# Substitutions in a minibinder against a phage tail terminator

The target is a phage tail terminator family protein from Paenibacillaceae.

Target sequence: MSQEVSFNSVRYAVQNALDDAFPDIPITGEEIPQGLEAPYFYVRLVEPGHKQELGRRFGRRHPFVIRYFAVNRENDAMYTMADSLTAALARITVGGRPCAGLDMRFKIENEVLYFWVTYALKVWEQRPSDSAMETLEQHGGIKDES

Starting binder: NRIEKAAPDFTELMIIYIEEIIKLLDVIANAPSPDSYEARQARAQIAVFISVMKDTYKPFQKYVPEELAAEAAEEEEEEEEQ

Predicted structure:
Amino acid sequence: MSQEVSFNSVRYAVQNALDDAFPDIPITGEEIPQGLEAPYFYVRLVEPGHKQELGRRFGRRHPFVIRYFAVNRENDAMYTMADSLTAALARITVGGRPCAGLDMRFKIENEVLYFWVTYALKVWEQRPSDSAMETLEQHGGIKDES
Amino acid sequence: NRIEKAAPDFTELMIIYIEEIIKLLDVIANAPSPDSYEARQARAQIAVFISVMKDTYKPFQKYVPEELAAEAAEEEEEEEEQ
């Protein structure tokens, strides 16, 4: 049975992977609660893209930026966390399917570890007439690119 | 936002992963040595991509014309859809 896969499903999957690997580190994603103190992760899905229909219809990319606010900010500890994040996010499960992390990289700036990872998904829409929708400005009736 | 069923588009997803593997192979080729951090990390990532591709390909195995392998018992391929 296919699972519905939404942007939130992917966000949730990333948070679960972090929670599994780092159960003692709180995760926040929308607003940093006032008074939140290190350590914590701030996870944000940044401009999820749909690559304009490469081939079929729905190629979705979910680029995440994870910021790690550490108690121990020495380089050794930061590189250790970068390795741990790489391992934790190399493969996650979204909607029952494995997704490999793409474009993983990190940097340490102003004593914050920034970690990037992207997950790509392809989903099929139950399309009544995808041909018409694919043509961008086809009918005024369907997508009319509203 | 009706997210449709998450049916994998095997072809395009595999292409994405293969392109990433090719980039990682280039990283390995340009690494200072086979045991450098860059090379080790790249090989680990390639292994992950391969593992994900194998697990993603698994549902499509029942549609492979040759049905190679393994399950001489063919995995019960009765309309297990949805």

All structures here are computed, as is every verdict on whether a change helps, harms or maintains binding; none is measured.

## Mutant 1

What do R2->Y, L13->E and F49->I do to the starting binder?

Prediction: The modelled interaction gets stronger, making this mutant the current lead. In helix 1, Y2 meets target H50, F58 and E125, where arginine had no lasting partner. L13 only grazed the target, whereas E13 forms a salt bridge with target R97. In helix 2, I49 gives up most of phenylalanine's contact with target A100 and L102. The new charge pair plausibly helps, but the binder also repositions, and no substitution can be credited alone.

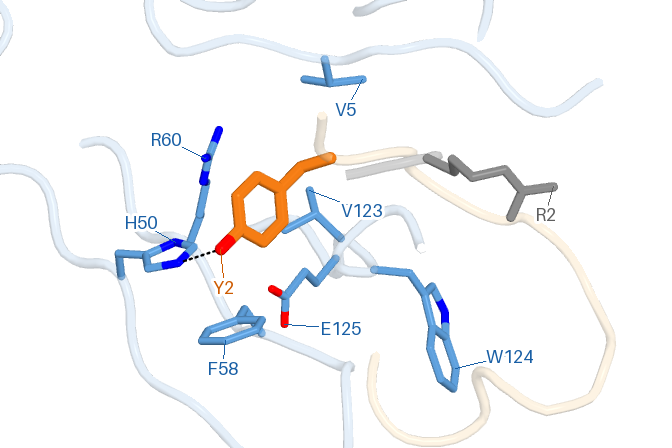
R2->Y near target H50, F58 and E125, with the old binder overlaid on the new pose (old side chain gray, new orange, target blue). The close-ups each come from a single predicted structure, whose polar contacts are dashed; some don't hold up in repeat predictions, and the text doesn't count them.

## Mutant 2

What follows from V48->D in helix 2?

Prediction: The modelled interface deteriorates sharply, and the lead is unchanged. V48 rests against target A90 and R91; with aspartate, no reliable complex emerges. Despite the nearby arginine, partly burying a carboxylate against alanine probably costs too much.

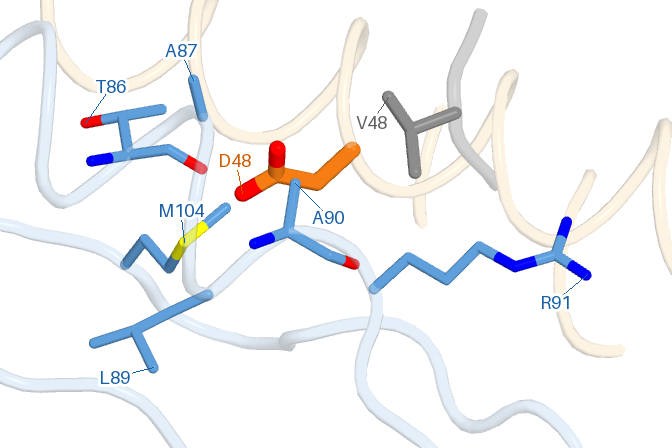
V48->D overlaid on the lead's pose, near target A90 and R91.

## Mutant 3

How does Y17->V in helix 1 fare?

Prediction: The modelled interaction becomes much weaker, so the lead keeps tyrosine. Y17 lies against target A100 and L102 and hydrogen-bonds to the A100 backbone. Valine has neither the reach nor the hydroxyl, which may explain why the mutant finds no convincing placement.

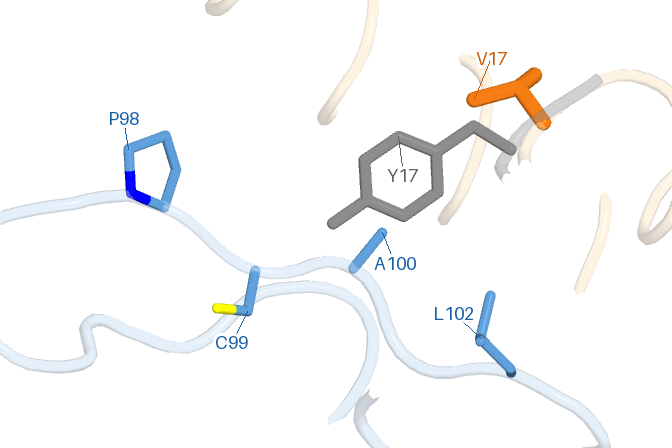
Y17->V overlaid on the lead's pose, near target A100 and L102.

## Mutant 4

What happens with Q45->K and E75->A, both in helix 2?

Prediction: The modelled interface improves, and this becomes the current lead. Q45 touched target T86 and M104. K45 keeps the M104 contact and hydrogen-bonds to its backbone, a natural role for lysine's amino group. Position 75 stays off the target. As the binder resettles, its A7 and D9 form backbone hydrogen bonds with target W124 and K122, while its E12 loses a salt bridge to target R57. The gain may therefore extend beyond the lysine.

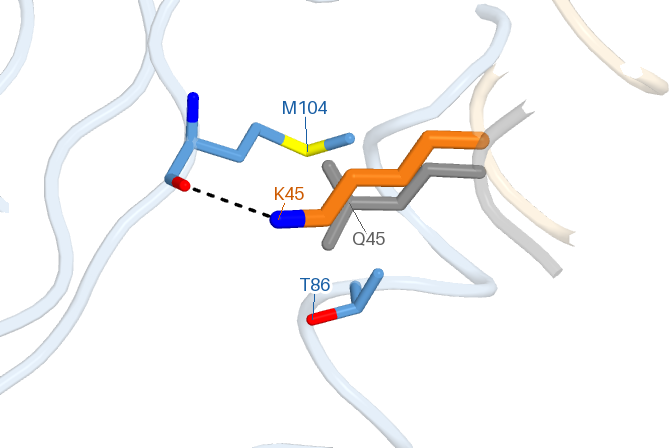
Q45->K beside target T86 and M104.

## Mutant 5

What is the effect of V52->A with E77->L in helix 2?

Prediction: A large deterioration of the modelled interface rules out this pair, which yields no dependable complex. V52 sits against target strand residues R91, P98, C99 and A100, and alanine would leave that space underfilled. Binder E77 has no persistent contact, so position 52 is the likelier cause.

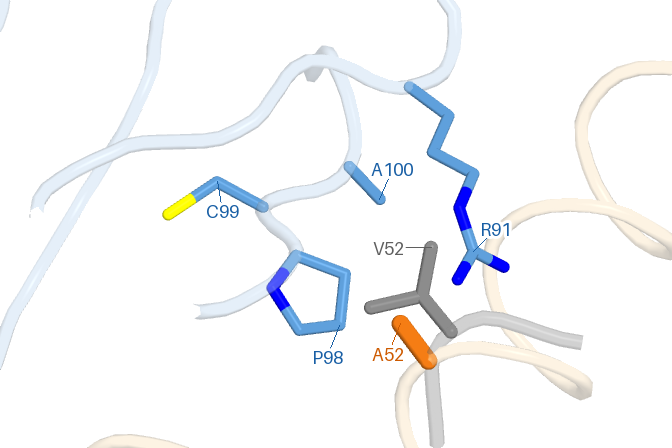
V52->A overlaid on the lead's pose, near target R91, P98, C99 and A100.

## Mutant 6

How does the binder respond to E4->D and V52->F?

Prediction: The modelled interaction is far weaker, with no credible docking, and the lead stands. Binder E4 does not engage the target, while phenylalanine probably crowds the strand that V52 touches. Together with mutant 5, this suggests a close size requirement, though neither mutant changes position 52 alone.

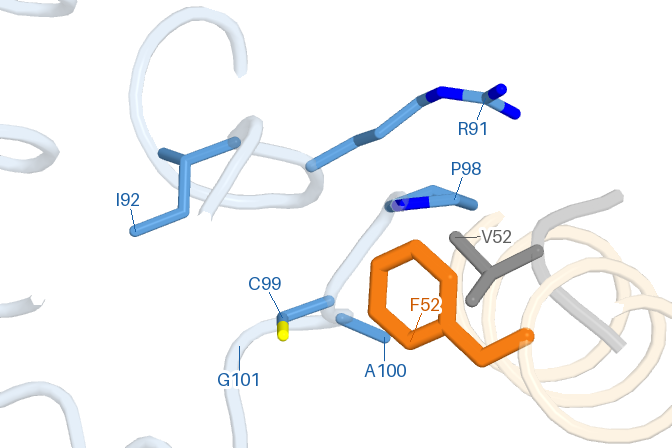
V52->F overlaid on the lead's pose, near target R91, P98, C99 and A100.

## Mutant 7

What does A44->F in helix 2 do?

Prediction: The modelled interaction stays about the same, and alanine is retained. The ring reaches target helix residues T86, A87 and A90, which alanine did not. However, the binder moves, losing its A7 hydrogen bond to target W124 and its D9 contact with target K122. Gains and losses may cancel.

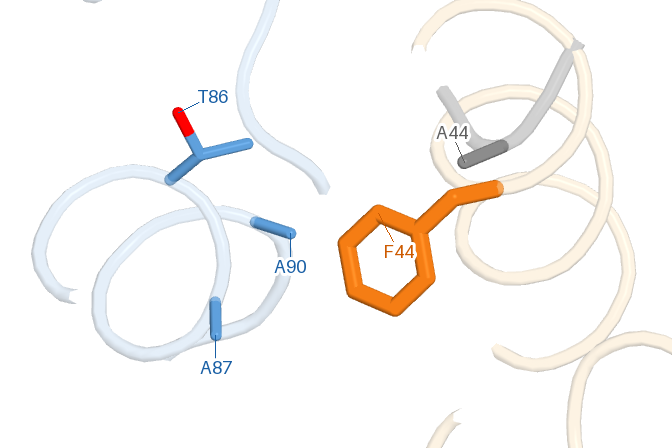
A44->F beside target T86, A87 and A90.

## Mutant 8

What comes of combining E13->D, Y63->F and E67->K?

Prediction: The modelled interface deteriorates, leaving the lead in place. E13 bridges to target R97, touches L121 and K122, and hydrogen-bonds to the K122 backbone. D13 merely brushes K122, and the backbone bonds from binder A7 and D9 also disappear. Positions 63 and 67 touch nothing consistently in either design, so aspartate's shorter reach is the likeliest explanation.

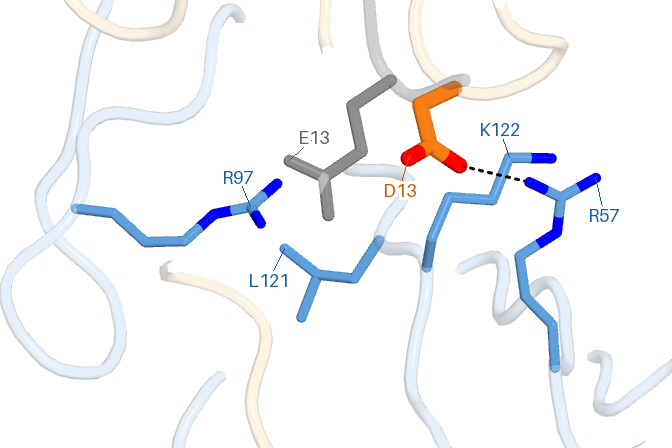
E13->D with target R97, L121 and K122.

## Mutant 9

Where do K45->E and A73->I take the design?

Prediction: The modelled interaction gets much weaker, and both are discarded. No trustworthy arrangement is found. Unlike lysine or the original glutamine, charged glutamate cannot donate a hydrogen bond to the backbone of target M104, and might repel its carbonyl. Binder A73 lies outside the interface, though its substitution could contribute.

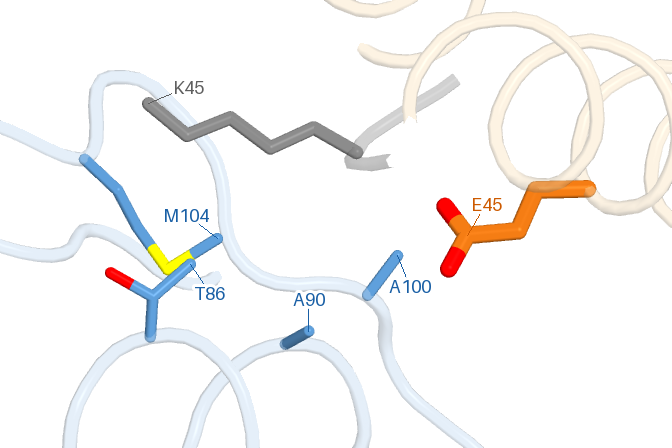
K45->E overlaid on the lead's pose, near target T86 and M104.

## Mutant 10

What about E74->N, late in helix 2?

Prediction: The modelled interface is essentially unchanged in quality, and the lead keeps glutamate. The binder's position drifts, but neither side chain holds on to the target, consistent with this charge mattering little here.

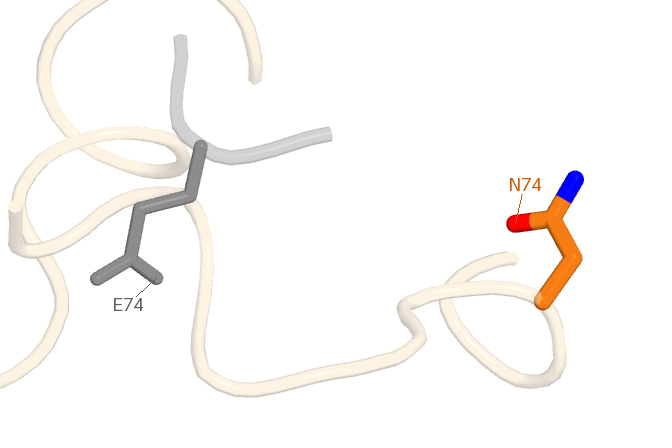
E74->N, with the old binder overlaid on the new pose and no target residue close enough to draw.

## Mutant 11

How does P59->L in helix 2 affect the complex?

Prediction: The modelled interaction gets stronger, giving a new current lead. Proline made no lasting contact, and leucine only skims target G96, R97 and P98. In the adjusted complex, binder D9 and E12 gain salt bridges to target K122 and R60, while the A7 and D9 backbone bonds go. Since proline disrupts helical hydrogen bonding, a more regular helix may matter more than leucine's light contacts.

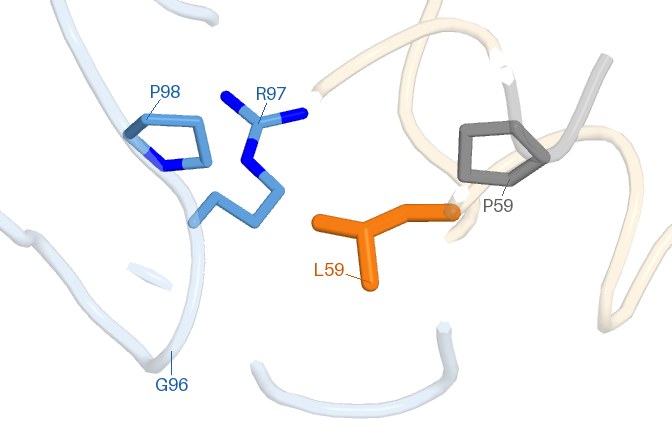
P59->L beside target G96, R97 and P98.

## Mutant 12

What results from I49->L and Y63->M in helix 2?

Prediction: The modelled interface deteriorates, so neither is kept. L49 sits more firmly against target A100 than isoleucine did, and M63 touches target M1 as tyrosine did. These local contacts do not explain the decline. It may reflect the binder's movement, which breaks mutant 11's new salt bridges and separates binder V52 from target C99.

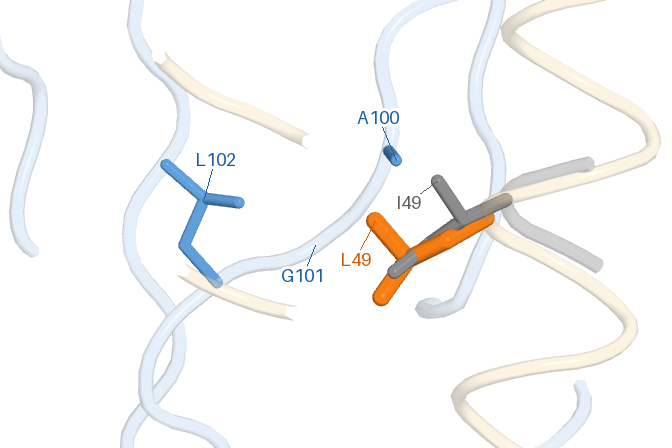
I49->L beside target A100, G101 and L102.

## Mutant 13

How do E12->R, I16->V and Y63->F fare together?

Prediction: The modelled interaction weakens greatly, and the lead holds. E12 paired with target R56 and R60; arginine loses those bridges and brings positive charge to a positive patch. V16, smaller than isoleucine, loosens the contact with target A120. F63 moves from target M1 to W124, E125 and Q126, evidently without compensating. Charge reversal is a plausible but unisolated cause.

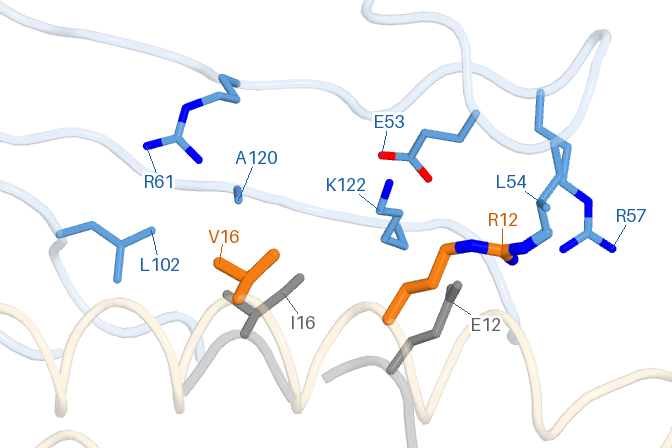
E12->R and I16->V among target R57, R61, L102, A120 and K122.

## Mutant 14

What do K5->I and E20->Y in helix 1 do?

Prediction: The modelled interface deteriorates severely, and the pair is dropped. Binder K5 has no stable partner in the lead. E20 lies against target L102 and hydrogen-bonds to the D103 backbone, despite the like charge of D103. A bulky tyrosine may not fit this loop, as the lack of a well-defined complex suggests.

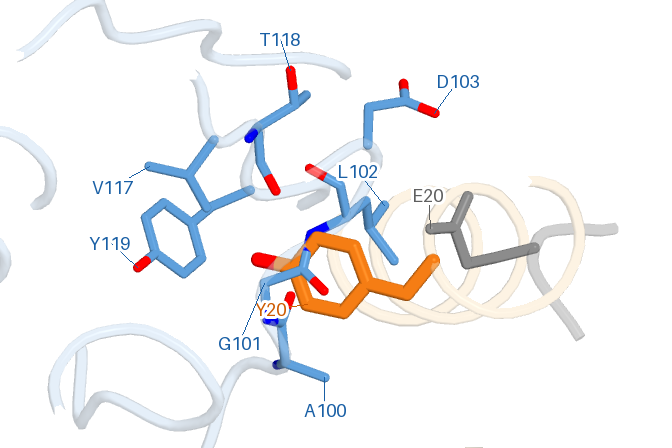
E20->Y overlaid on the lead's pose, near target L102 and D103.

## Mutant 15

What happens when E13->L accompanies E20->A?

Prediction: The modelled interaction is much weaker, with no reliable placement, so both glutamates stay. Leucine cannot bridge to target R97, and alanine's side chain cannot hydrogen-bond to the D103 backbone. The starting binder docked with L13, hinting that losing E20 matters, although other positions have since changed.

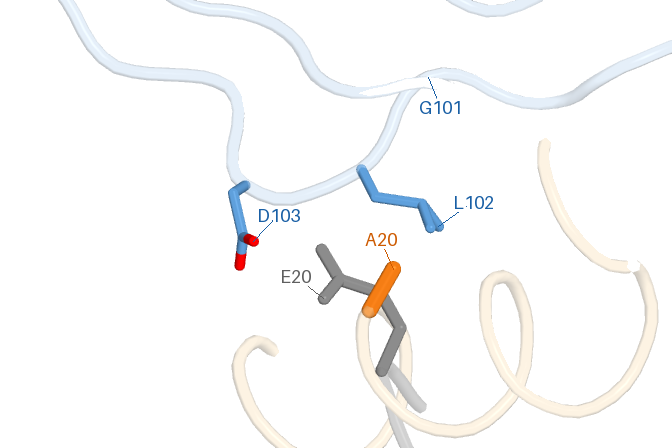
E20->A overlaid on the lead's pose, near target G101, L102 and D103.

## Mutant 16

What is the outcome of Y2->F, D55->N and F60->Y?

Prediction: The modelled interface deteriorates drastically, and the lead is retained. These conservative-looking changes leave the docking uncertain. In the lead, binder Y2 has no regular contact and F60 only grazes target M1, but D55 forms a salt bridge with target R91. Neutralizing that aspartate is the most evident suspect.

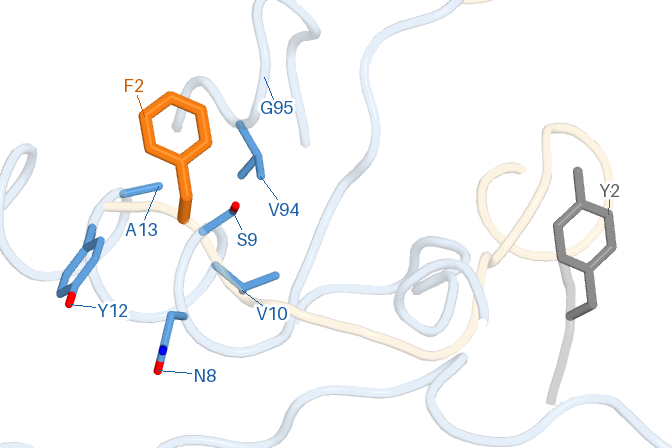
Y2->F overlaid on the lead's pose, near target N8, S9, V10 and Y12.

## Mutant 17

How does the design take E13->M with E20->V?

Prediction: A far weaker modelled interaction leaves the lead unchanged. No dependable complex forms. Methionine has length but no charge for target R97, and valine offers no hydrogen-bond acceptor to the D103 backbone. As in mutant 15, nonpolar replacements seem unable to do the glutamates' jobs.

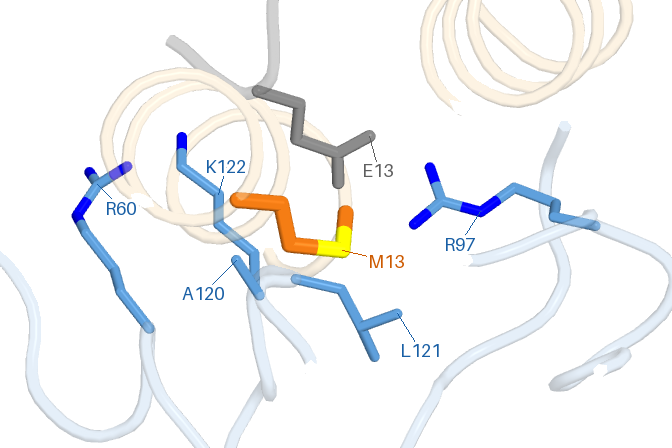
E13->M overlaid on the lead's pose, near target R97, L121 and K122.

## Mutant 18

What follows from V48->A, I49->E and E67->D in helix 2?

Prediction: The modelled interface gets far worse, without a credible bound arrangement, and none is adopted. Alanine would thin V48's contact with target A90, while E49 would put charge beside nonpolar target A100. Either could be responsible; binder E67 has no partner in the lead.

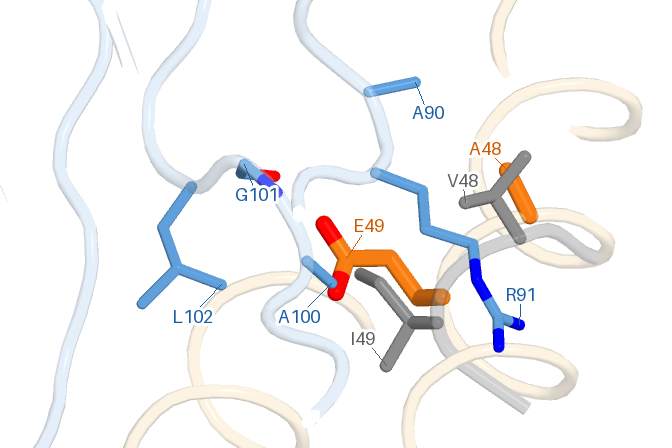
I49->E and V48->A overlaid on the lead's pose, near target A90, A100 and L102.

## Mutant 19

What do Q41->M and P65->A in helix 2 do?

Prediction: The modelled interaction gets stronger, and this mutant becomes the current lead. Q41 only brushed target D83 and T86, whereas methionine's flexible nonpolar chain settles against T86. Position 65 remains off the target, though removing proline may steady the helix. After repositioning, binder Y2 touches target E125, K5 forms a salt bridge with it, and A6 meets target W124. The two substitutions' contributions cannot be separated.

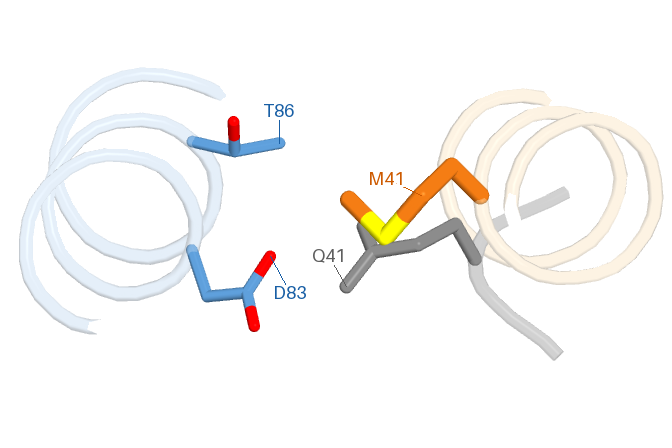
Q41->M beside target D83 and T86.

## What this target wants from a binder

Mutant 19 is the best design overall, with a confidently modelled interface and far stronger predicted binding than the start. It carries R2->Y, L13->E, Q41->M, Q45->K, F49->I, P59->L, P65->A and E75->A.

Final binder: NYIEKAAPDFTEEMIIYIEEIIKLLDVIANAPSPDSYEARMARAKIAVIISVMKDTYKLFQKYVAEELAAEAAEAEEEEEEQ

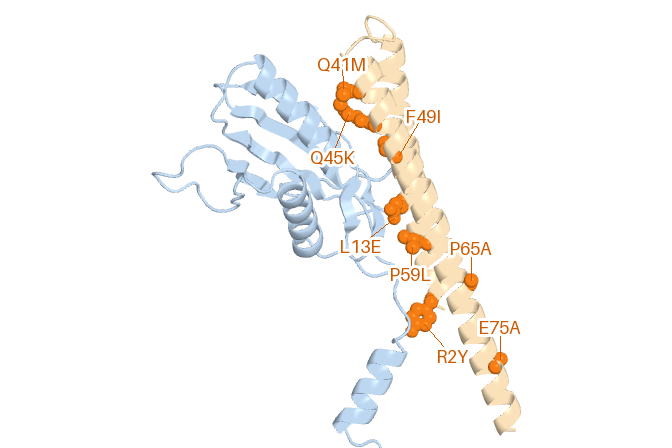
The final complex, with the target pale blue, the binder pale orange and side chains differing from the start as orange spheres.

The predictions favor a closely fitted nonpolar center: binder V48 against target A90, V52 against R91 and P98 to A100, and I16 and Y17 against L102, with the tyrosine also bonding to the A100 backbone. Around it, they favor acidic E13 and D55 facing target R97 and R91, and E20 and K45 reaching the backbone of target D103 and M104. Farther out, they favor M41 beside target T86, and leucine over proline at 59, which joins binder F60 and Y63 around target W124 in the final model.

The predictions argue against charge at binder positions 48 and 49, shrinking Y17, resizing V52, shortening E13, reversing the charge of E12 or K45, and replacing E20 or D55. Only the warnings about V48 and Y17 rest on single substitutions; the others are inferred from combinations.